Scientist: The surface this nanobody covers on a bacterial MoaD/ThiS family protein spans a strand, a neighbouring loop and a helix.

The target is: MDRVRVEVMSWLSRYLDTGRPSRVILEQDVGDGTTVRQLLEEIASDNQEFREVLFDATTGRLSGHIGLILNGRFLELAGGLEAELKPGDVVRLMPGFSGG

The starting nanobody is: QVQLQESGGGLVQAGGSLRLSCAVSGSISSIYSMGWYRQAPGKQREFVASINSRGTENYRDSVKGRFTISRDNAKNTVYLQMNSLKPEDTAVYYCNARVRRSPDEPVIYSYWGQGTQVTVSS

Structure prediction before any mutation:
């Protein structure tokens, strides 16, 4: 099993840990061929509120209010949600910059 | 070092029941969540059920009402009671634990067991 690191930033982290940090880091084991989408679905599988923040319920795409950076590159430049993860990959989830 | 040990799998007829258990041992500060996933041959691993530190339970839709997850905090053990089993429940079931190893670190580590085979015959 190869590990990837998921960094959940700012107020997003409270969906995972309501009592403590402004940042939560997940060290997650993945199998060969695991995509970014599959990783996100797995970490959200036990938290419906978090799933609803991450994904647009109508389209199933990443919410427009969520930024995802894979190894320092925005998701769209890194191959989108179907990009395959590699050992040592770092996924950063952060609030988007749209007004609010 | 954190170790997960599953048990309770086996062969059962459709409509039957099994109870899986998974014990977590090793250097941990707290358990963020524990749960069960399953994988049939040629398919991706899929979520089955989880229970977090506050006792909130989550279930895959296809198992709701048939499966019940529970936890014994004194033994760091999670259980999956599987009732009304169907052939489509046949898979290797994996225990997952998400834990903190230090109270001050922001890192939650995910650990997996070796898996236990559940086979439901018609």
């Amino acid at each position: 099993m190869d590990r990837v690191r998921v960094e959940v930033m700012s107020w997003l982290s409270r969906y995972l840990d309501t009592g403590r940090p402004s940042r939560v880091i997940l060290e997650q084991d993945v199998g060969d061929g695991t995509t970014v989408r599959q990783l996100l679905e797995e970490i959200a599988s036990d938290n419906q509120e978090f799933r609803e923040v991450l994904f647009d319920a109508t389209t199933g795409r990443l919410s427009g209010h969520i930024g995802l950076i894979l190894n320092g590159r925005f998701l769209e430049l890194a191959g989108g949600l179907e990009a395959e993860l590699k050992p040592g990959d770092v996924v950063r989830l952060m609030p988007g910059f749209s007004g609010g | 070092q954190v170790q997960l040990q599953e048990s309770g799998g086996g062969l059962v007829q459709a409509g039957g029941s099994l109870r899986l258990s998974c014990a977590v041992s090793g250097s941990i500060s707290s358990i963020y969540s524990m749960g069960w996933y399953r994988q049939a041959p040629g398919k991706q691993r899929e979520f089955v059920a989880s229970i977090n530190s506050r006792g909130t339970e989550n279930y895959r839709d296809s198992v709701k009402g048939r499966f019940t997850i529970s936890r014994d905090n004194a033994k760091n053990t999670v259980y999956l009671q599987m009732n009304s089993l169907k052939p489509e429940d046949t898979a290797v079931y994996y225990c997952n634990a998400r834990v903190r190893r230090s109270p001050d670190e922001p890192v939650i580590y995910s650990y997996w067991g070796q898996g236990t085979q559940v086979t439901v015959s018609s």

How do they meet?

Colleague: Every structure here is modelled, and every verdict on binding is a prediction, not a measurement. With each chain numbered sequentially, binder CDR3 residues P106, I108 and S110 pair backbones with the target strand at I25 and E27. Binder S33, Y37 and R98 engage the acidic patch around target E42 and D46.

Scientist: Take S102W/P103D/D104K. Binder S102 has no steady contact, P103's backbone hydrogen-bonds to target R20, and D104 grazes R20. What happens?

Colleague: This mutant is predicted to strengthen binding and becomes the running best. None of the new residues holds a contact, but binder E105 gains a salt bridge to target R23 and packing against I25, so the benefit may be indirect.

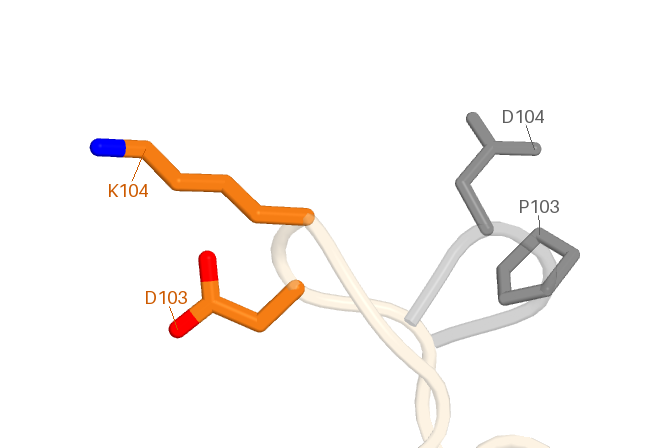
P103D/D104K, with the old binder overlaid on the new pose, shows old side chains gray and new ones orange; target residues, blue elsewhere, are too distant to draw. Here and below, any dashes link polar atoms that lie close in one sampled model; some don't hold up in repeat predictions, and the text doesn't count them.

Scientist: And R100L/I108F? R100 forms a salt bridge with target D17, while I108 rests against target V24 and L26.

Colleague: The pair is expected to help and is carried forward. L100 has no steady contact, but binder R54 takes over the bridge to D17. F108 additionally reaches target T18, and binder W102 settles against target R20. The added packing may explain the gain.

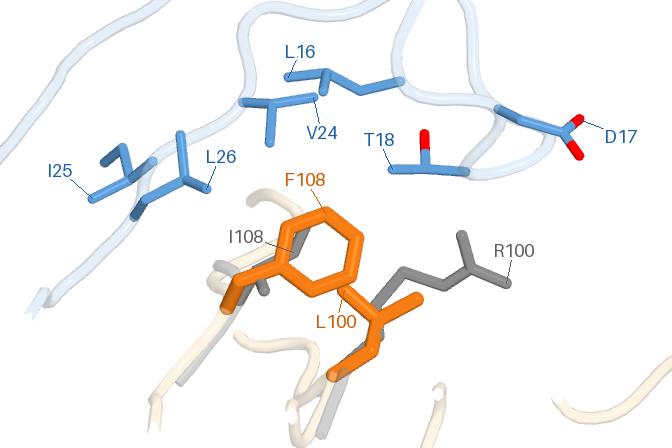
I108F/R100L beside target D17, T18, V24 and L26.

Scientist: What about E57A/F108I/Y109T? E57 has no steady partner, F108 covers target T18, V24 and L26, and Y109 leans on target E27.

Colleague: Predicted binding strengthens, making this the running best. T109 adds a hydrogen bond to E27, I108 gives up T18, and A57 stays unengaged. Binder Y32 and S50 gain hydrogen bonds to target N47 and D46, respectively. These polar links plausibly contribute, though no mutation is isolated.

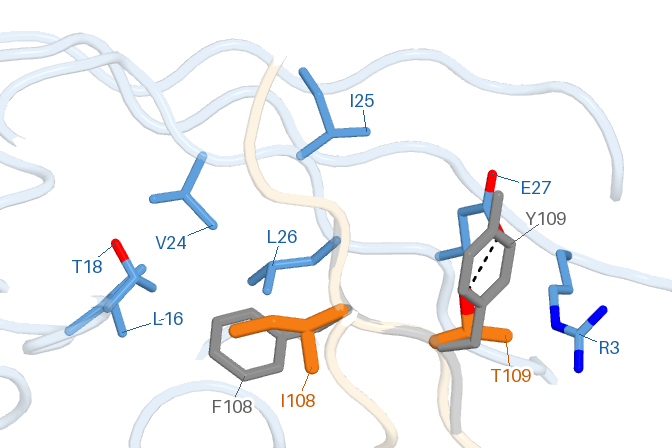
F108I/Y109T along target V24 through E27.

Scientist: How does Y32R/R54I/S110K fare? Y32 hydrogen-bonds to target L16's backbone and N47, R54 bridges to D17, and S110 contacts target R3, E27 and Q28.

Colleague: It is expected to hurt and is dropped. R32 replaces the D17 bridge that I54 cannot make, while K110 trades strand pairing for a salt bridge to target E42. The new charge pairs apparently don't repay the losses.

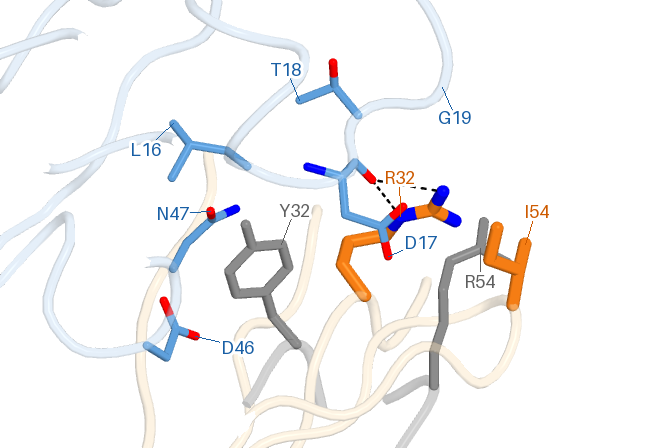
Y32R/R54I near target L16, D17 and N47.

Scientist: Consider W102S/V107I/T109Y. W102 lies against target R20, V107 against I25 and E27, and T109 hydrogen-bonds to E27.

Colleague: Predicted binding is about the same, so the running best stays. S102's backbone bonds to R20, I107 retains I25, and Y109 touches E27 without the hydrogen bond. Small gains and losses may cancel.

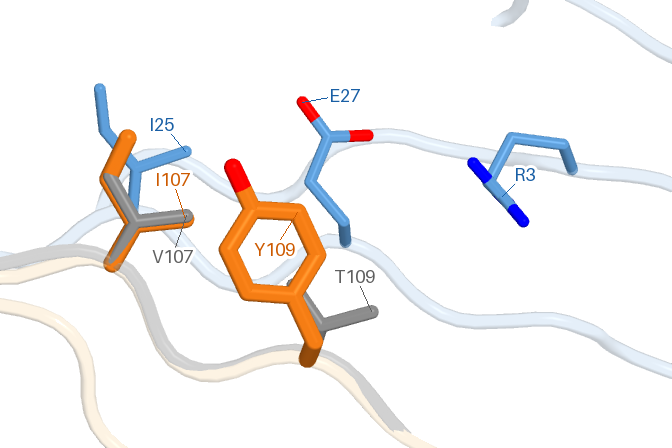
V107I/T109Y beside target I25 and E27.

Scientist: And E105R/S110N/Y111W? E105 bridges to target R23, S110 pairs with the strand, and Y111 brushes target R3.

Colleague: Little change is expected, and the mutant isn't kept. R105 puts like charge near R23, and W111 remains peripheral. N110 preserves the pairing and adds a bond to target D29's backbone, perhaps offsetting the lost bridge.

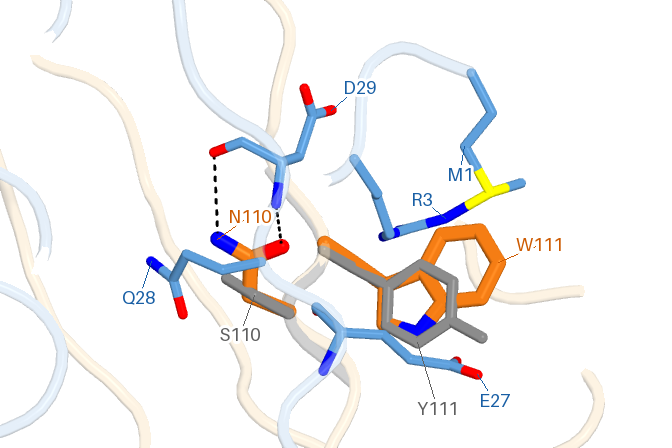
S110N/Y111W near target R3, E27, Q28 and D29.

Scientist: What of Y32E/R98Y/W102E? Y32 holds target L16 and N47, R98 bonds to E42's backbone and bridges to D46, and W102 meets R20.

Colleague: Binding is predicted to weaken sharply, so it is set aside. E32 only skims the target loop, E102 disengages, and Y98 turns to target L26 and Q28. Removing a positive charge and adding negative ones probably suits this largely acidic surface poorly.

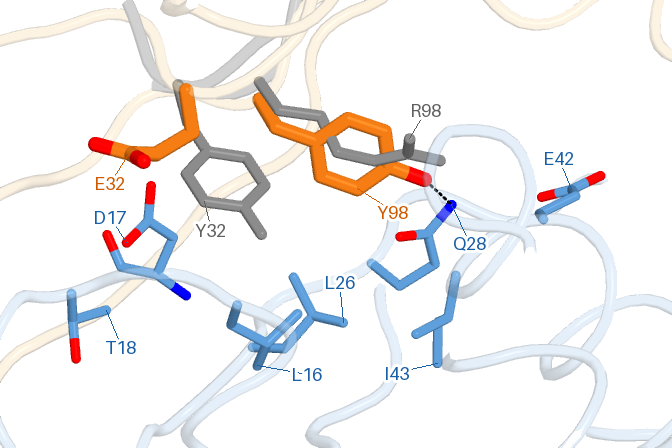
R98Y/Y32E among target L16, D17, L26, Q28 and E42.

Scientist: Take E105R/P106F/S110R. E105 contacts target R23 and I25, P106 nestles against T18 and V24, and S110 pairs with E27.

Colleague: This is expected to hurt badly and isn't adopted. R105 loses contact, F106 keeps only its backbone bond to I25, and R110 leaves the strand for target E42. Since E105R is tolerated in an earlier mutant, the other two mutations are likelier causes.

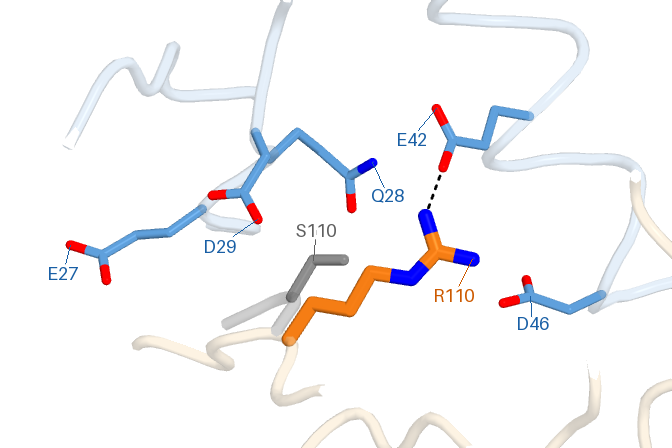
S110R with target E27, Q28 and E42.

Scientist: How about W102D/T109Y, where W102 rests on target R20 and T109 bonds to E27?

Colleague: The prediction hardly moves, and the running best stands. D102 forms a salt bridge with R20, while Y109 loses the hydrogen bond. Charge pairing may serve about as well as aromatic packing against that arginine.

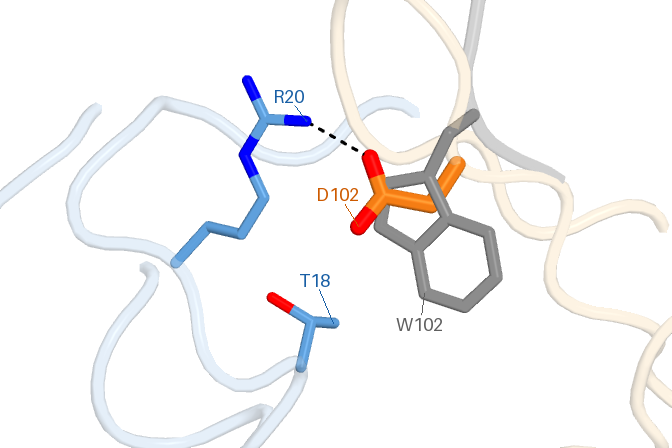
W102D beside target T18 and R20.

Scientist: And Y32F/S33V/Y111L? Y32 hydrogen-bonds to target L16 and N47, S33 to D46, and Y111 just reaches R3.

Colleague: Much weaker binding is predicted, so it is discarded. F32 shifts onto target D17 and T18, V33 scarcely meets D46, and L111 has no steady partner. Removing two hydrogen-bonding hydroxyls is the likely cost, though their shares can't be separated.

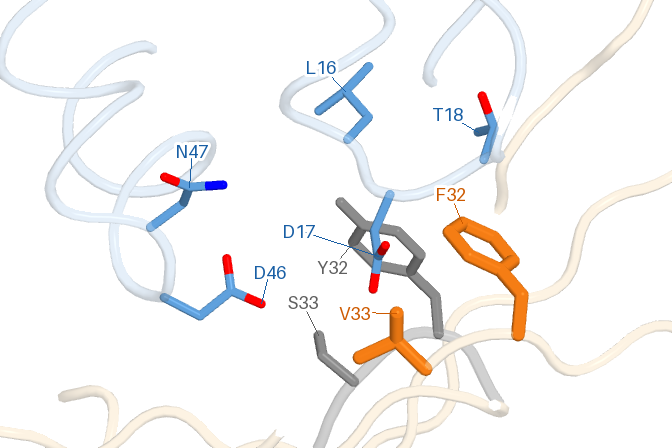
Y32F/S33V near target D17, T18, D46 and N47.

Scientist: What does V107H/S110K do? V107 sits against target I25 and E27, and S110 contacts R3, E27 and Q28.

Colleague: It is predicted to weaken binding greatly and is dropped. H107 retains only I25. K110 keeps the strand pairing and bridges to target E42, but loses R3. Binder Y37 also loses its bond to target S45, suggesting a disturbed fit against the helix.

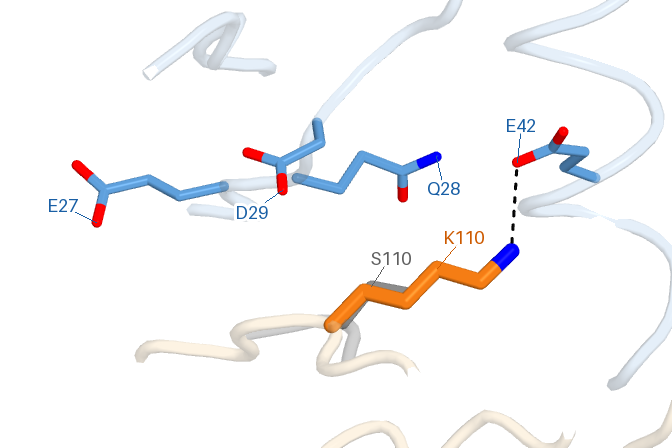
S110K with target E27, Q28 and E42.

Scientist: Consider Y32R/R101I. Y32 links target L16 and N47, and R101 forms a salt bridge with target E27.

Colleague: The pair is expected to hurt severely and isn't retained. R32 bonds to the backbones of target L16 and D17 but misses N47, and I101 disengages. Binder R98 also loses its bridge to target D46, so poorer charge pairing may be responsible.

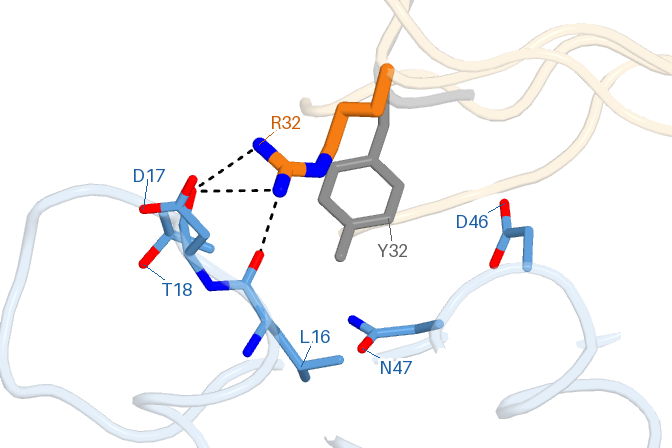
Y32R near target L16, D17 and N47.

Scientist: And R98Y/W102H/Y111F? R98 grips target E42 and D46, W102 lies on R20, and Y111 grazes R3.

Colleague: Predicted binding weakens steeply, leaving the running best in place. Y98 bonds to target Q28 instead, while H102 and F111 make only glancing contact. Other substitutions at 102 and 111 are tolerated, which points toward the loss of R98.

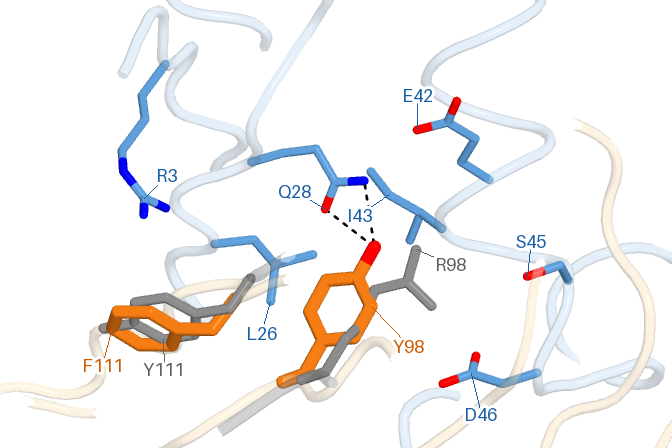
R98Y/Y111F among target R3, Q28, E42 and D46.

Scientist: What about S50G/T109N? S50 hydrogen-bonds to target D46, and T109 to target E27.

Colleague: That is expected to hurt and is set aside. Both bonds disappear, although N109 still touches E27. Mutants carrying T109Y lose the E27 bond without a net penalty, making S50G the stronger suspect.

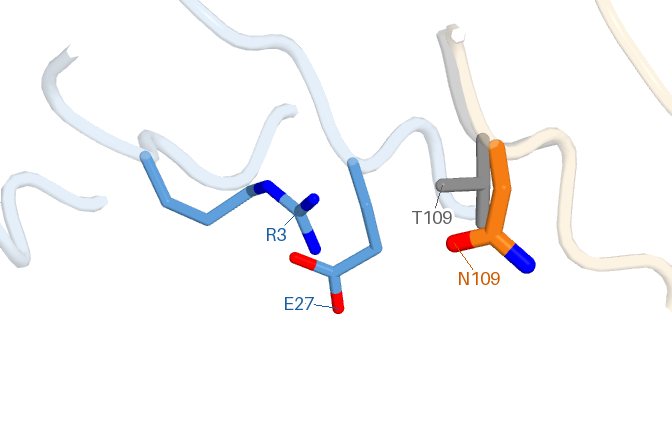
T109N beside target R3 and E27.

Scientist: Take V99I/W102D/T109Y. V99 has no steady contact, W102 meets target R20, and T109 bonds to E27.

Colleague: Binding is predicted to stay level, so nothing is carried forward. D102 again bridges to R20, Y109 leans on E27, and I99 finds no partner. Given the similar result for W102D/T109Y, V99I appears neutral.

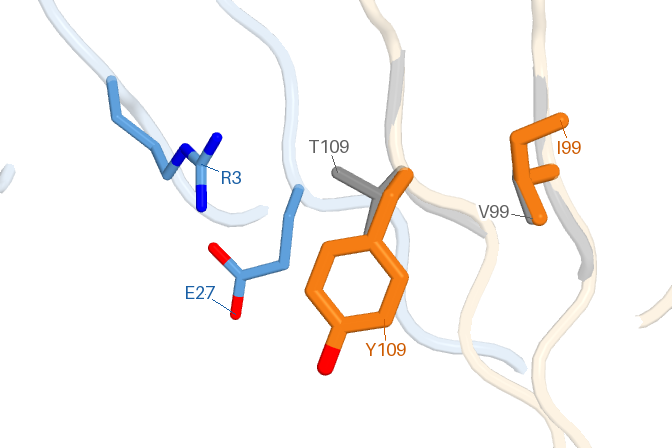
T109Y/V99I with target R3 and E27.

Scientist: How does Y32L/N52R/T109S fare? Y32 holds target L16 and N47, N52 brushes D46, and T109 bonds to E27.

Colleague: It is predicted to weaken binding and isn't kept. R52 bridges to target D17 and bonds to D46's backbone, and S109 retains the E27 bond. But L32 hardly engages and binder S50 loses its bond to D46, which probably outweighs those gains.

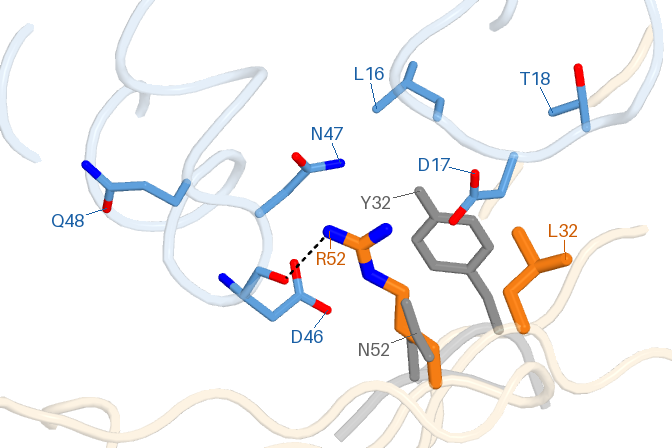
Y32L/N52R near target L16, D17, D46 and N47.

Scientist: And Y32F/R54L/S110D? Y32 bonds to target L16 and N47, R54 bridges to D17, and S110 pairs with E27.

Colleague: This mutant is expected to hurt greatly and is dropped. Its placement on the target is too uncertain for contacts to explain why.

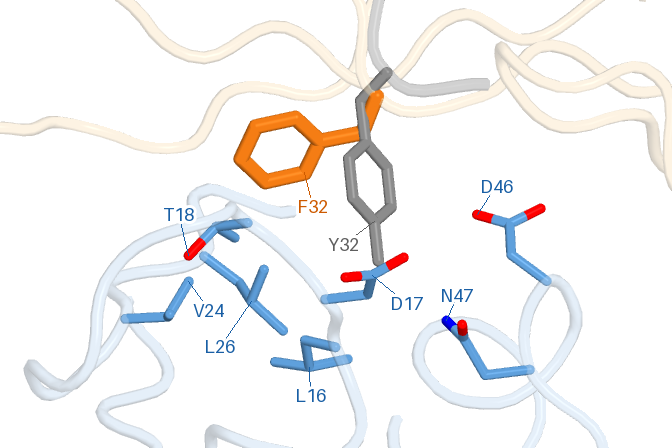
Y32F, with the mutant overlaid on the earlier design's pose, near target L16, D17 and N47.

Scientist: Which design comes out best overall?

Colleague: The one carrying E57A/R100L/S102W/P103D/D104K/Y109T, with I108 restored. It is predicted to bind far more strongly than the start, and its interface is modelled with confidence.

Its sequence is: QVQLQESGGGLVQAGGSLRLSCAVSGSISSIYSMGWYRQAPGKQREFVASINSRGTANYRDSVKGRFTISRDNAKNTVYLQMNSLKPEDTAVYYCNARVLRWDKEPVITSYWGQGTQVTVSS

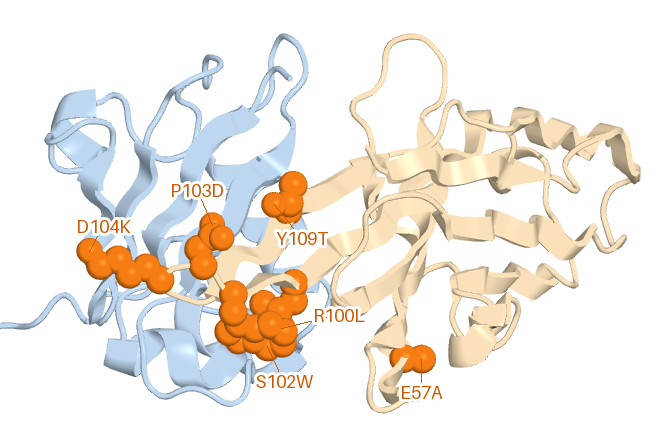
The whole final complex, with the target pale blue, the binder pale orange and side chains that differ from the start as orange spheres.

Scientist: So what does this target want from a binder?

Colleague: The predictions favor a CDR3 that pairs with the target strand, with compact hydrophobic residues at binder positions 106 to 108 and a small, neutral polar one, serine or asparagine, at 110. They favor arginines at binder 54, 98 and 101 facing target D17, D46 and E27, serines at binder 33 and 50 bonding to D46, and a tyrosine at binder 32 that both packs and hydrogen-bonds. Binder positions 102 and 109 allow more variety.

They disfavor replacing binder Y32 or R98, removing those serine hydroxyls, or putting a charge at 110, even when it makes a new salt bridge. Because the mutations come in groups, each of these preferences remains an inference.